Side-chain replacements in a minibinder against cytidylate kinase

The surface this binder covers is formed by several helices and a long, glycine-rich loop, with nonpolar side chains lying among charged ones. It belongs to cytidylate kinase from Prevotellaceae. The binder is a 93-residue protein with four helices. All structures and binding effects described here come from computation, not measurement.

Target sequence: MNTSNIIITVGRQLGSGGREIATLLAQRLGYKMYDSELLNLAAKESGLCERLFERNDEQKAFSKSFFRYNLPLIGGEHGMFQNELSQDTLFKFQSEAIIKAAEANHCVFVGRCADYILRDAPHLLSLFVTANVEERIQRVMQRLQCDEKKAATIVREGDERRAAYYEFYTGKAWGLGSSYDLCVNSSVLGIADTADILCQFIKAKFSKPCDE

Starting binder sequence: GTKEAFIEILRQIISIYENNPDASAHNLVDMITMAALSYYILEGDKLSPEAREQLVELIIQSLLALYDEERQEILLKKVIELAKRLIEQLERE

Backbone model:
């Protein structure tokens, strides 16, 4: 792939703040973020979305529920179907969309094996965000308003699902330091300060070396 | 092409829904959502107004179904009908 666009990919443990960090990176750097594509769709198609919501009280409730859940489970990381759908076909289709997006803009992608799909991009930086398990559980409890036992199950099963999906398509170990260019624990500095350090790293890596 | 691949993916998902009563409604909705979003990214600017409206409706309704676990099976029925309607629209063009 022959683009000068800067591509940031963010793998993450469930509840680590990785999506929040990706959002801050996209905002501070002026990059497109693909985990916010529903919001971009709503903005771009606002007249159409408004008509759809007016036709159905359930659509009005959707707007409220969407902001309440704010994409904690969105991603191309569905459960592994066996023998009933060609997962290779869906993965290839999603890969084409990711490549097209990366060719159009500087981007931040969250999950979906984007680091593997875009591995030939000349300006790729692959990140992995972890956090202390106690903090991840607390964040899930607050986001989903569930008790600690349920949150711990969600965290464990979510990480297992993400790992299985990543490892199946990439052959690399999910969350292992050698699978990525940079791994960070957001519990060390907190989400905002981690994002600040990562922005400086990205700027340093991709600053122009024209006359240096 | 991209349109034919999208139609085939939707047909495979619809076939799973219709022929496998044990299939996870969550997984079916998630796959429809991802296929529809991917198609919107790939071809959204090239679609007729009618096809784009139906694709956006499919995306919105599939996201609604994805996040409403209590009503997910009922909402999936609507999502499947929207997918079938979109296939018909795309095949006419």

Each candidate is made from the best design so far, called the parent, and compared with it. Replacements are always in the binder.

The first candidate carries Y67D in helix 3. The starting design has no reliable placement on the target, so the tyrosine's contacts are unknown. The takeaway for Y67D is that predicted binding deteriorates. The candidate cannot be placed reliably either, leaving no contacts to explain the result, and the parent stays.

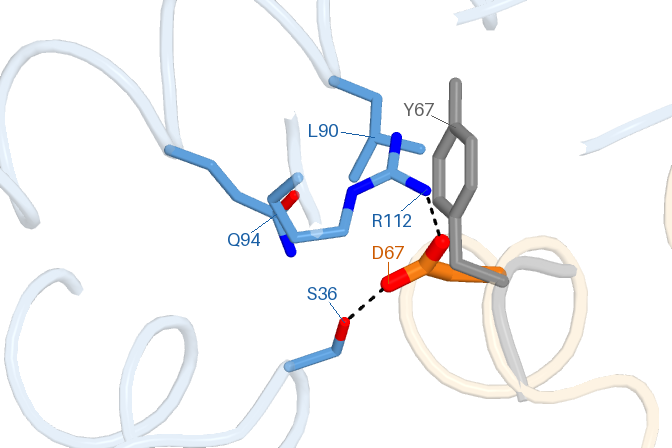
Y67D, with the old binder laid onto the new pose, the old side chain gray, the new one orange, and target residues S36, L90, Q94 and R112 blue. Here and below, any dashes link polar atoms that lie close in one sampled model; the discussion ignores those that don't recur across predictions.

The next candidate combines I41V and E43K in helix 2 with K78L in helix 4, again at positions with unknown contacts. Its predicted grip on the target is looser than before. Its placement remains uncertain and the effects cannot be separated. All three replacements are dropped.

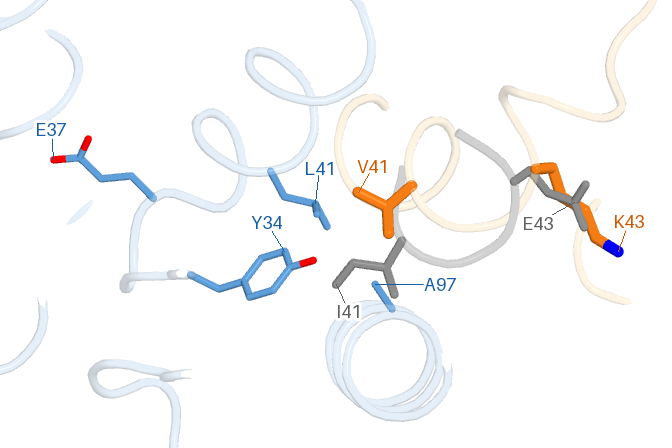
I41V and E43K, with target residues Y34, E37, L41 and A97.

H26Y and M34T in helix 2 come with K78R in helix 4, and none of the old residues has a known partner. The modeled complex suggests that this set tightens binding, and it becomes the parent. The binder now has a well-defined position, with T34 against target L90 and Q94, while Y26 and R78 make no consistent contact. The compact threonine may fit where methionine does not, but no single replacement can take the credit.

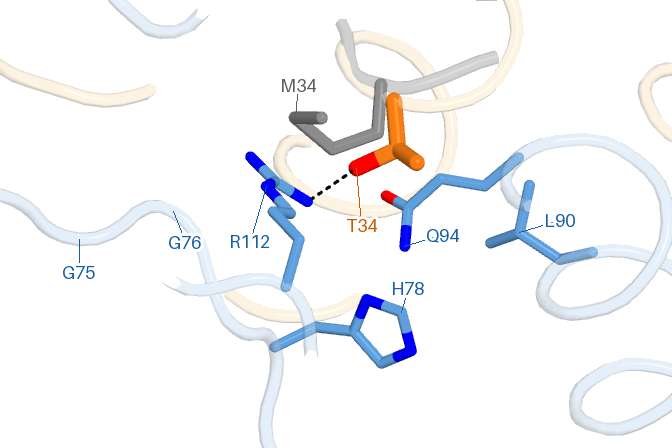
M34T, with target residues H78, L90, Q94 and R112.

A35T replaces a helix 2 alanine that just grazes target L90 and F93. It is predicted to compromise affinity severely and is discarded. The binder loses its defined position. A plausible reading is that this close approach leaves no room for a branched, partly polar side chain.

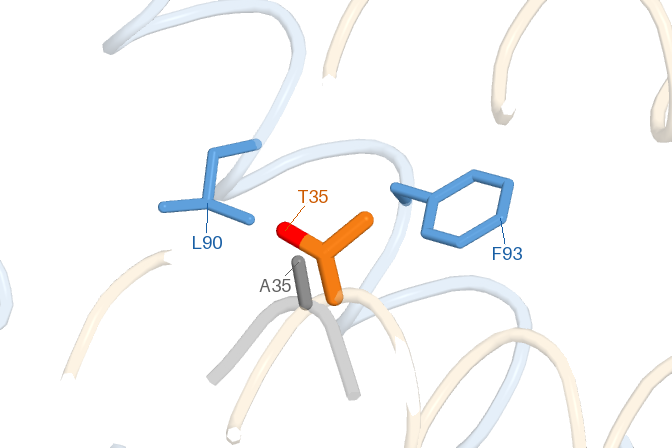
A35T, with target residues L90 and F93.

D30P, also in helix 2, replaces an aspartate in faint contact with target R112. Here predicted binding deteriorates, so D30 stays. The placement again becomes unreliable. Proline lacks a backbone amide hydrogen and may distort a helix that faces the target.

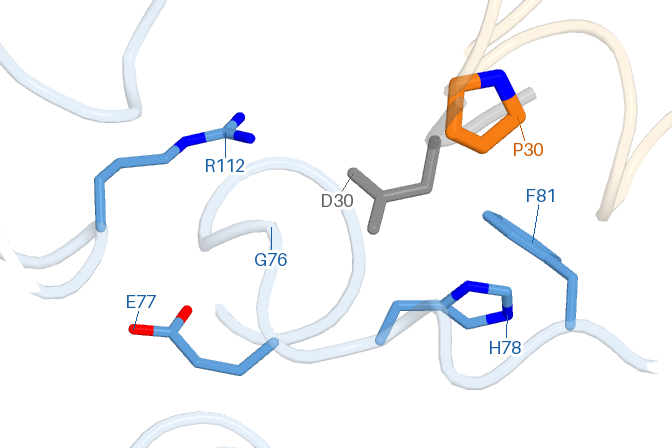
D30P, with target residues G76, H78 and R112.

Y67D is now made in the current parent, where Y67 has no lasting target contact. The variant's modeled grip is tighter than before, and it becomes the parent. D67 rests against target P72. Elsewhere, binder Y26 gains contact with target I74 and R161, and binder D30 hydrogen-bonds to the backbone of target G76, although binder Y40 leaves target E45. The smaller residue may let the binder settle against the loop. Since the same replacement hurt the starting design, its benefit appears to depend on the replacements kept in between.

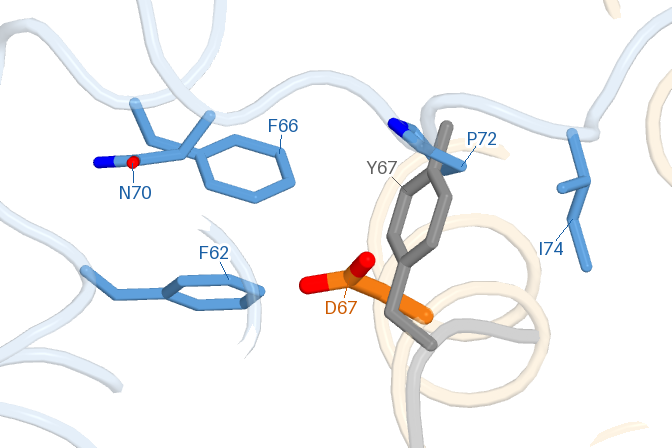
Y67D, with target residues F62, P72 and I74.

Y26R, N27D and M31V all lie in helix 2. In the parent, Y26 touches target I74 and R161, N27 meets target F81 and hydrogen-bonds to the G79 backbone, and M31 nestles among target H78, F81, S86 and L90. The model suggests that binding loosens greatly, and the set is dropped. The binder shifts, putting R26 near the like-charged target R68. D27 keeps F81 but loses the hydrogen bond, and V31 meets target I74 and L85. Charge repulsion, a missing hydrogen-bond donor and a shorter nonpolar side chain could each contribute.

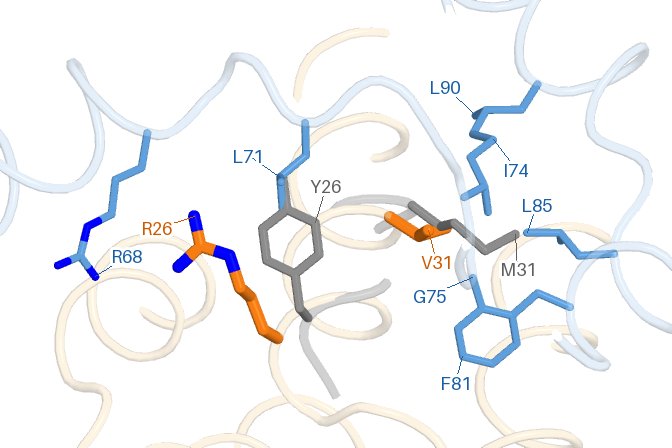
M31V and Y26R, with target residues R68, I74, F81 and L85.

Another candidate joins Y39V and I41V in helix 2 with R78K in helix 4. Y39 lies against target F93, I41 against target Y34 and A97, and R78 has no regular partner. Together the replacements sharply compromise predicted affinity, and none is kept. The binder sits in a different arrangement, with V39 on target F67, V41 on target R55 and K60, and K78 still unpartnered. Shrinking two packing residues may undermine the original fit, though neither is tested alone.

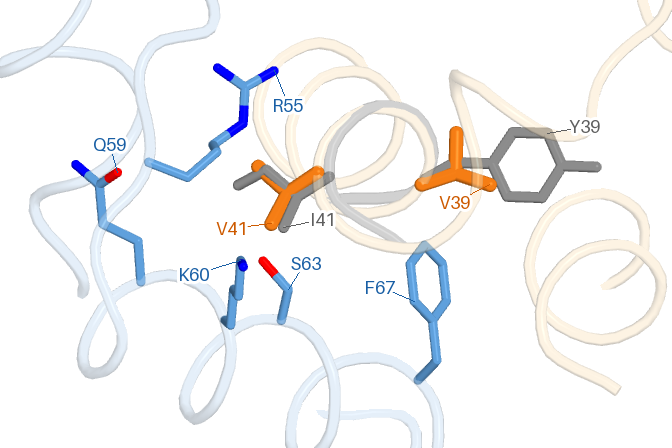
I41V and Y39V, with the old binder laid onto the new pose and target residues R55, K60 and F67.

L64S replaces a helix 3 leucine that leans on target F62. The upshot is that predicted binding deteriorates badly, so leucine stays. S64 only brushes target R55, and the binder shifts, losing the Y26 contacts and the N27 hydrogen bond. A small polar residue probably cannot replace leucine's packing against an aromatic ring.

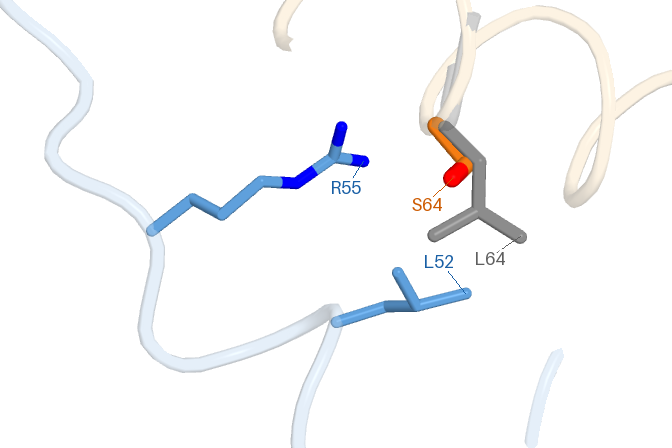
L64S, with the old binder laid onto the new pose and target residues L52 and R55.

I41E puts a charge where the helix 2 isoleucine meets target Y34 and A97. The computed grip is looser than the parent's, and I41 remains. The binder adopts another arrangement, with E41 against target R55, K60 and S63. The original patch probably prefers a full-sized nonpolar residue, which is also consistent with both candidates containing I41V.

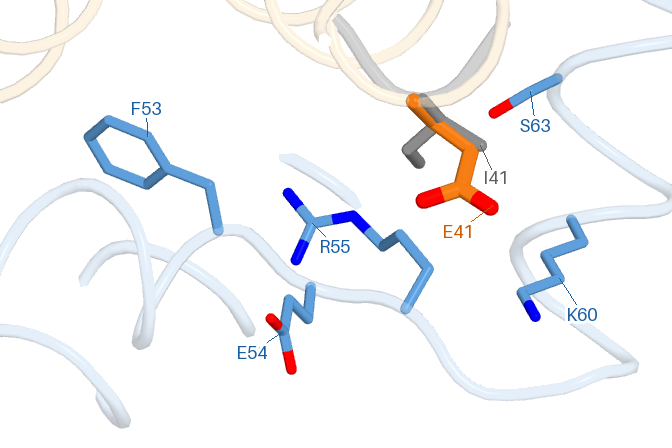
I41E, with the old binder laid onto the new pose and target residues R55, K60 and S63.

R78E reverses the charge of a helix 4 residue with no persistent target contact. The modeled complex indicates much looser binding, so arginine is retained. E78 has no partner either, yet the binder shifts, and its Q12 and D30 lose hydrogen bonds to target S86 and G76. Direct contacts do not explain this, though an effect on the binder's own fold or charge is possible.

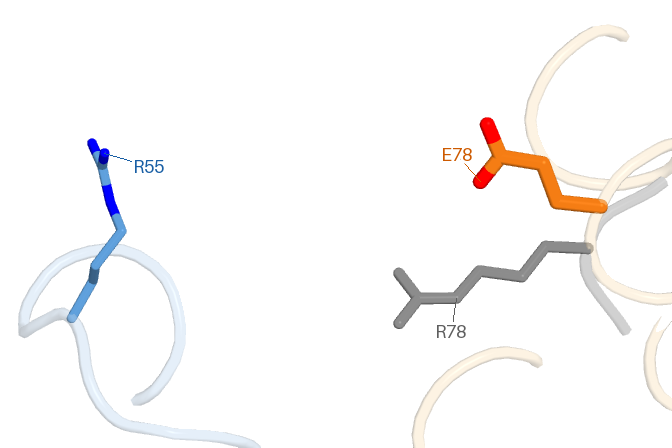
R78E, with target residue R55.

E69L replaces a binder loop glutamate that forms a salt bridge with target K150. It is predicted to boost affinity and is carried forward. L69 packs against target I74 and I154, while binder Y26 gains contact with target G75 and hydrogen bonds to target R161 and the E77 backbone. Covering nonpolar surface may be worth more here than a salt bridge, which must compete with water.

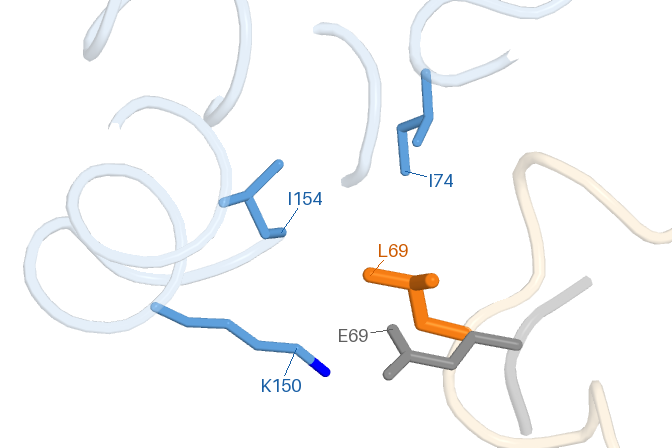
E69L, with target residues I74, K150 and I154.

R52D replaces a helix 3 arginine that forms a salt bridge with target E45. The result is a steep deterioration in predicted binding, and the parent stands. D52 finds no stable partner, the binder shifts, and its Y26 loses both new hydrogen bonds. A short acidic side chain cannot pair with glutamate, so this salt bridge likely helps hold the binder in place.

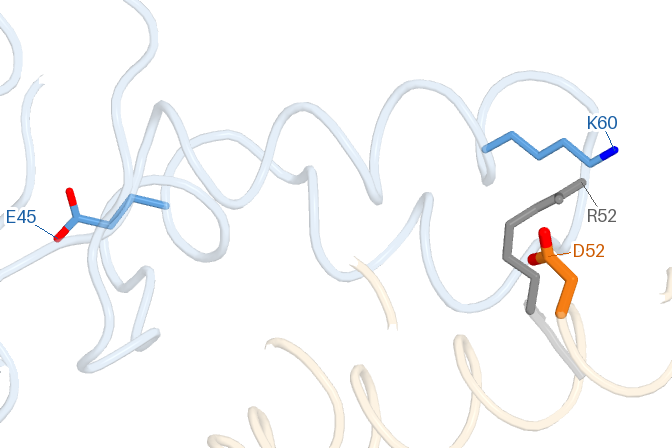
R52D, with target residues E45 and K60.

F6I in helix 1 accompanies E57D and L66F in helix 3. F6 touches target F93, E57 touches target L52 and pairs with target R55, and L66 sits against target G75. The expected grip is far looser than before, and the set is discarded. In the shifted complex, I6 still reaches F93, D57 pairs with target R51, and F66 meets target Y69 and I74. Binder Y26 loses its hold on the loop. The bulkier F66 might crowd that loop, but the effects are not separable.

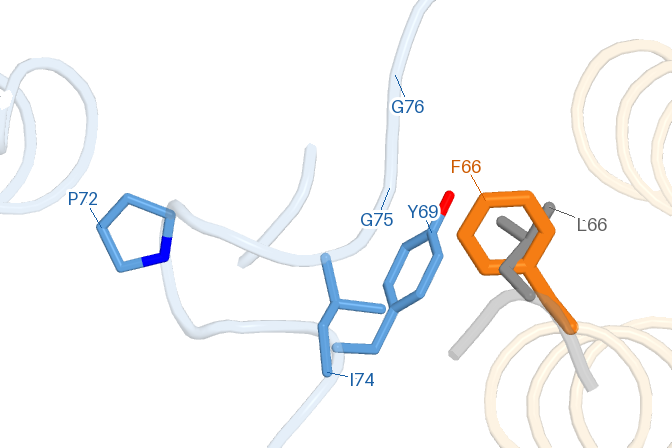
L66F, with target residues Y69, I74 and G75.

I60M replaces a helix 3 isoleucine resting on target F53. The model suggests essentially no change in binding, and the parent is kept. M60 retains F53 and also reaches target C49, so this site seems to accept either nonpolar shape. An added contact need not bring a gain.

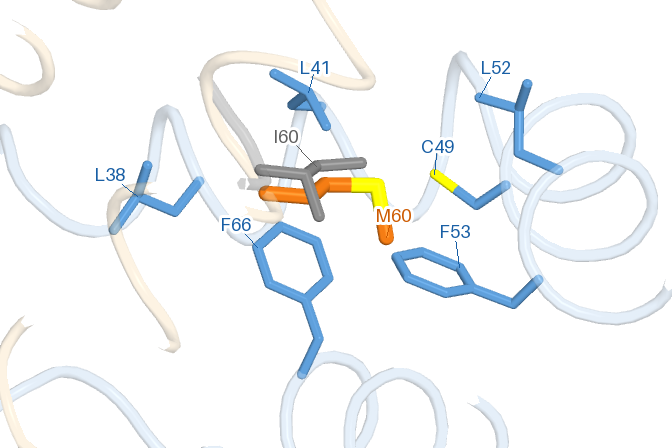
I60M, with target residues C49, L52 and F53.

The best design overall is the E69L candidate, which also carries H26Y, M34T, Y67D and K78R. It is predicted to bind far better than the start, with a confidently modeled interface.

Final binder sequence: GTKEAFIEILRQIISIYENNPDASAYNLVDMITTAALSYYILEGDKLSPEAREQLVELIIQSLLALDDLERQEILLKRVIELAKRLIEQLERE

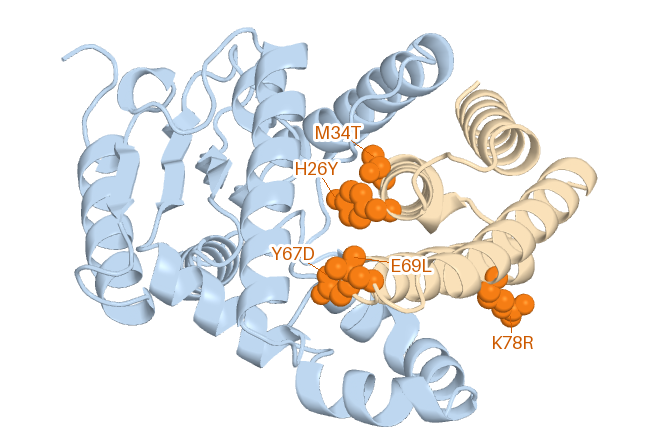
The whole final complex, with the target pale blue, the binder pale orange and side chains that differ from the start as orange spheres.

The predictions favor a binder that covers this target's nonpolar patches with well-fitted side chains. In the final model, binder F6 and Y39 meet target F93, binder I41 meets target Y34 and A97, binder L64 meets target F53 and F62, and binder L69 meets target I74 and I154. Position 60 accepts isoleucine or methionine. Near target L90, the favored binder residues are small, with threonine at 34 and alanine at 35.

Along the target's long loop, the favored design offers M31 for packing and Y26, N27, D30 and D67 for hydrogen bonds to the backbone. Its charges complement the target's, with binder R52, E57 and D67 pairing with target E45, R55 and R143, respectively. The predictions argue against proline at 30, added bulk at 35, charged or small polar residues at 41 and 64, and acidic residues at 52 or 78, even though 78 makes no consistent contact with the target.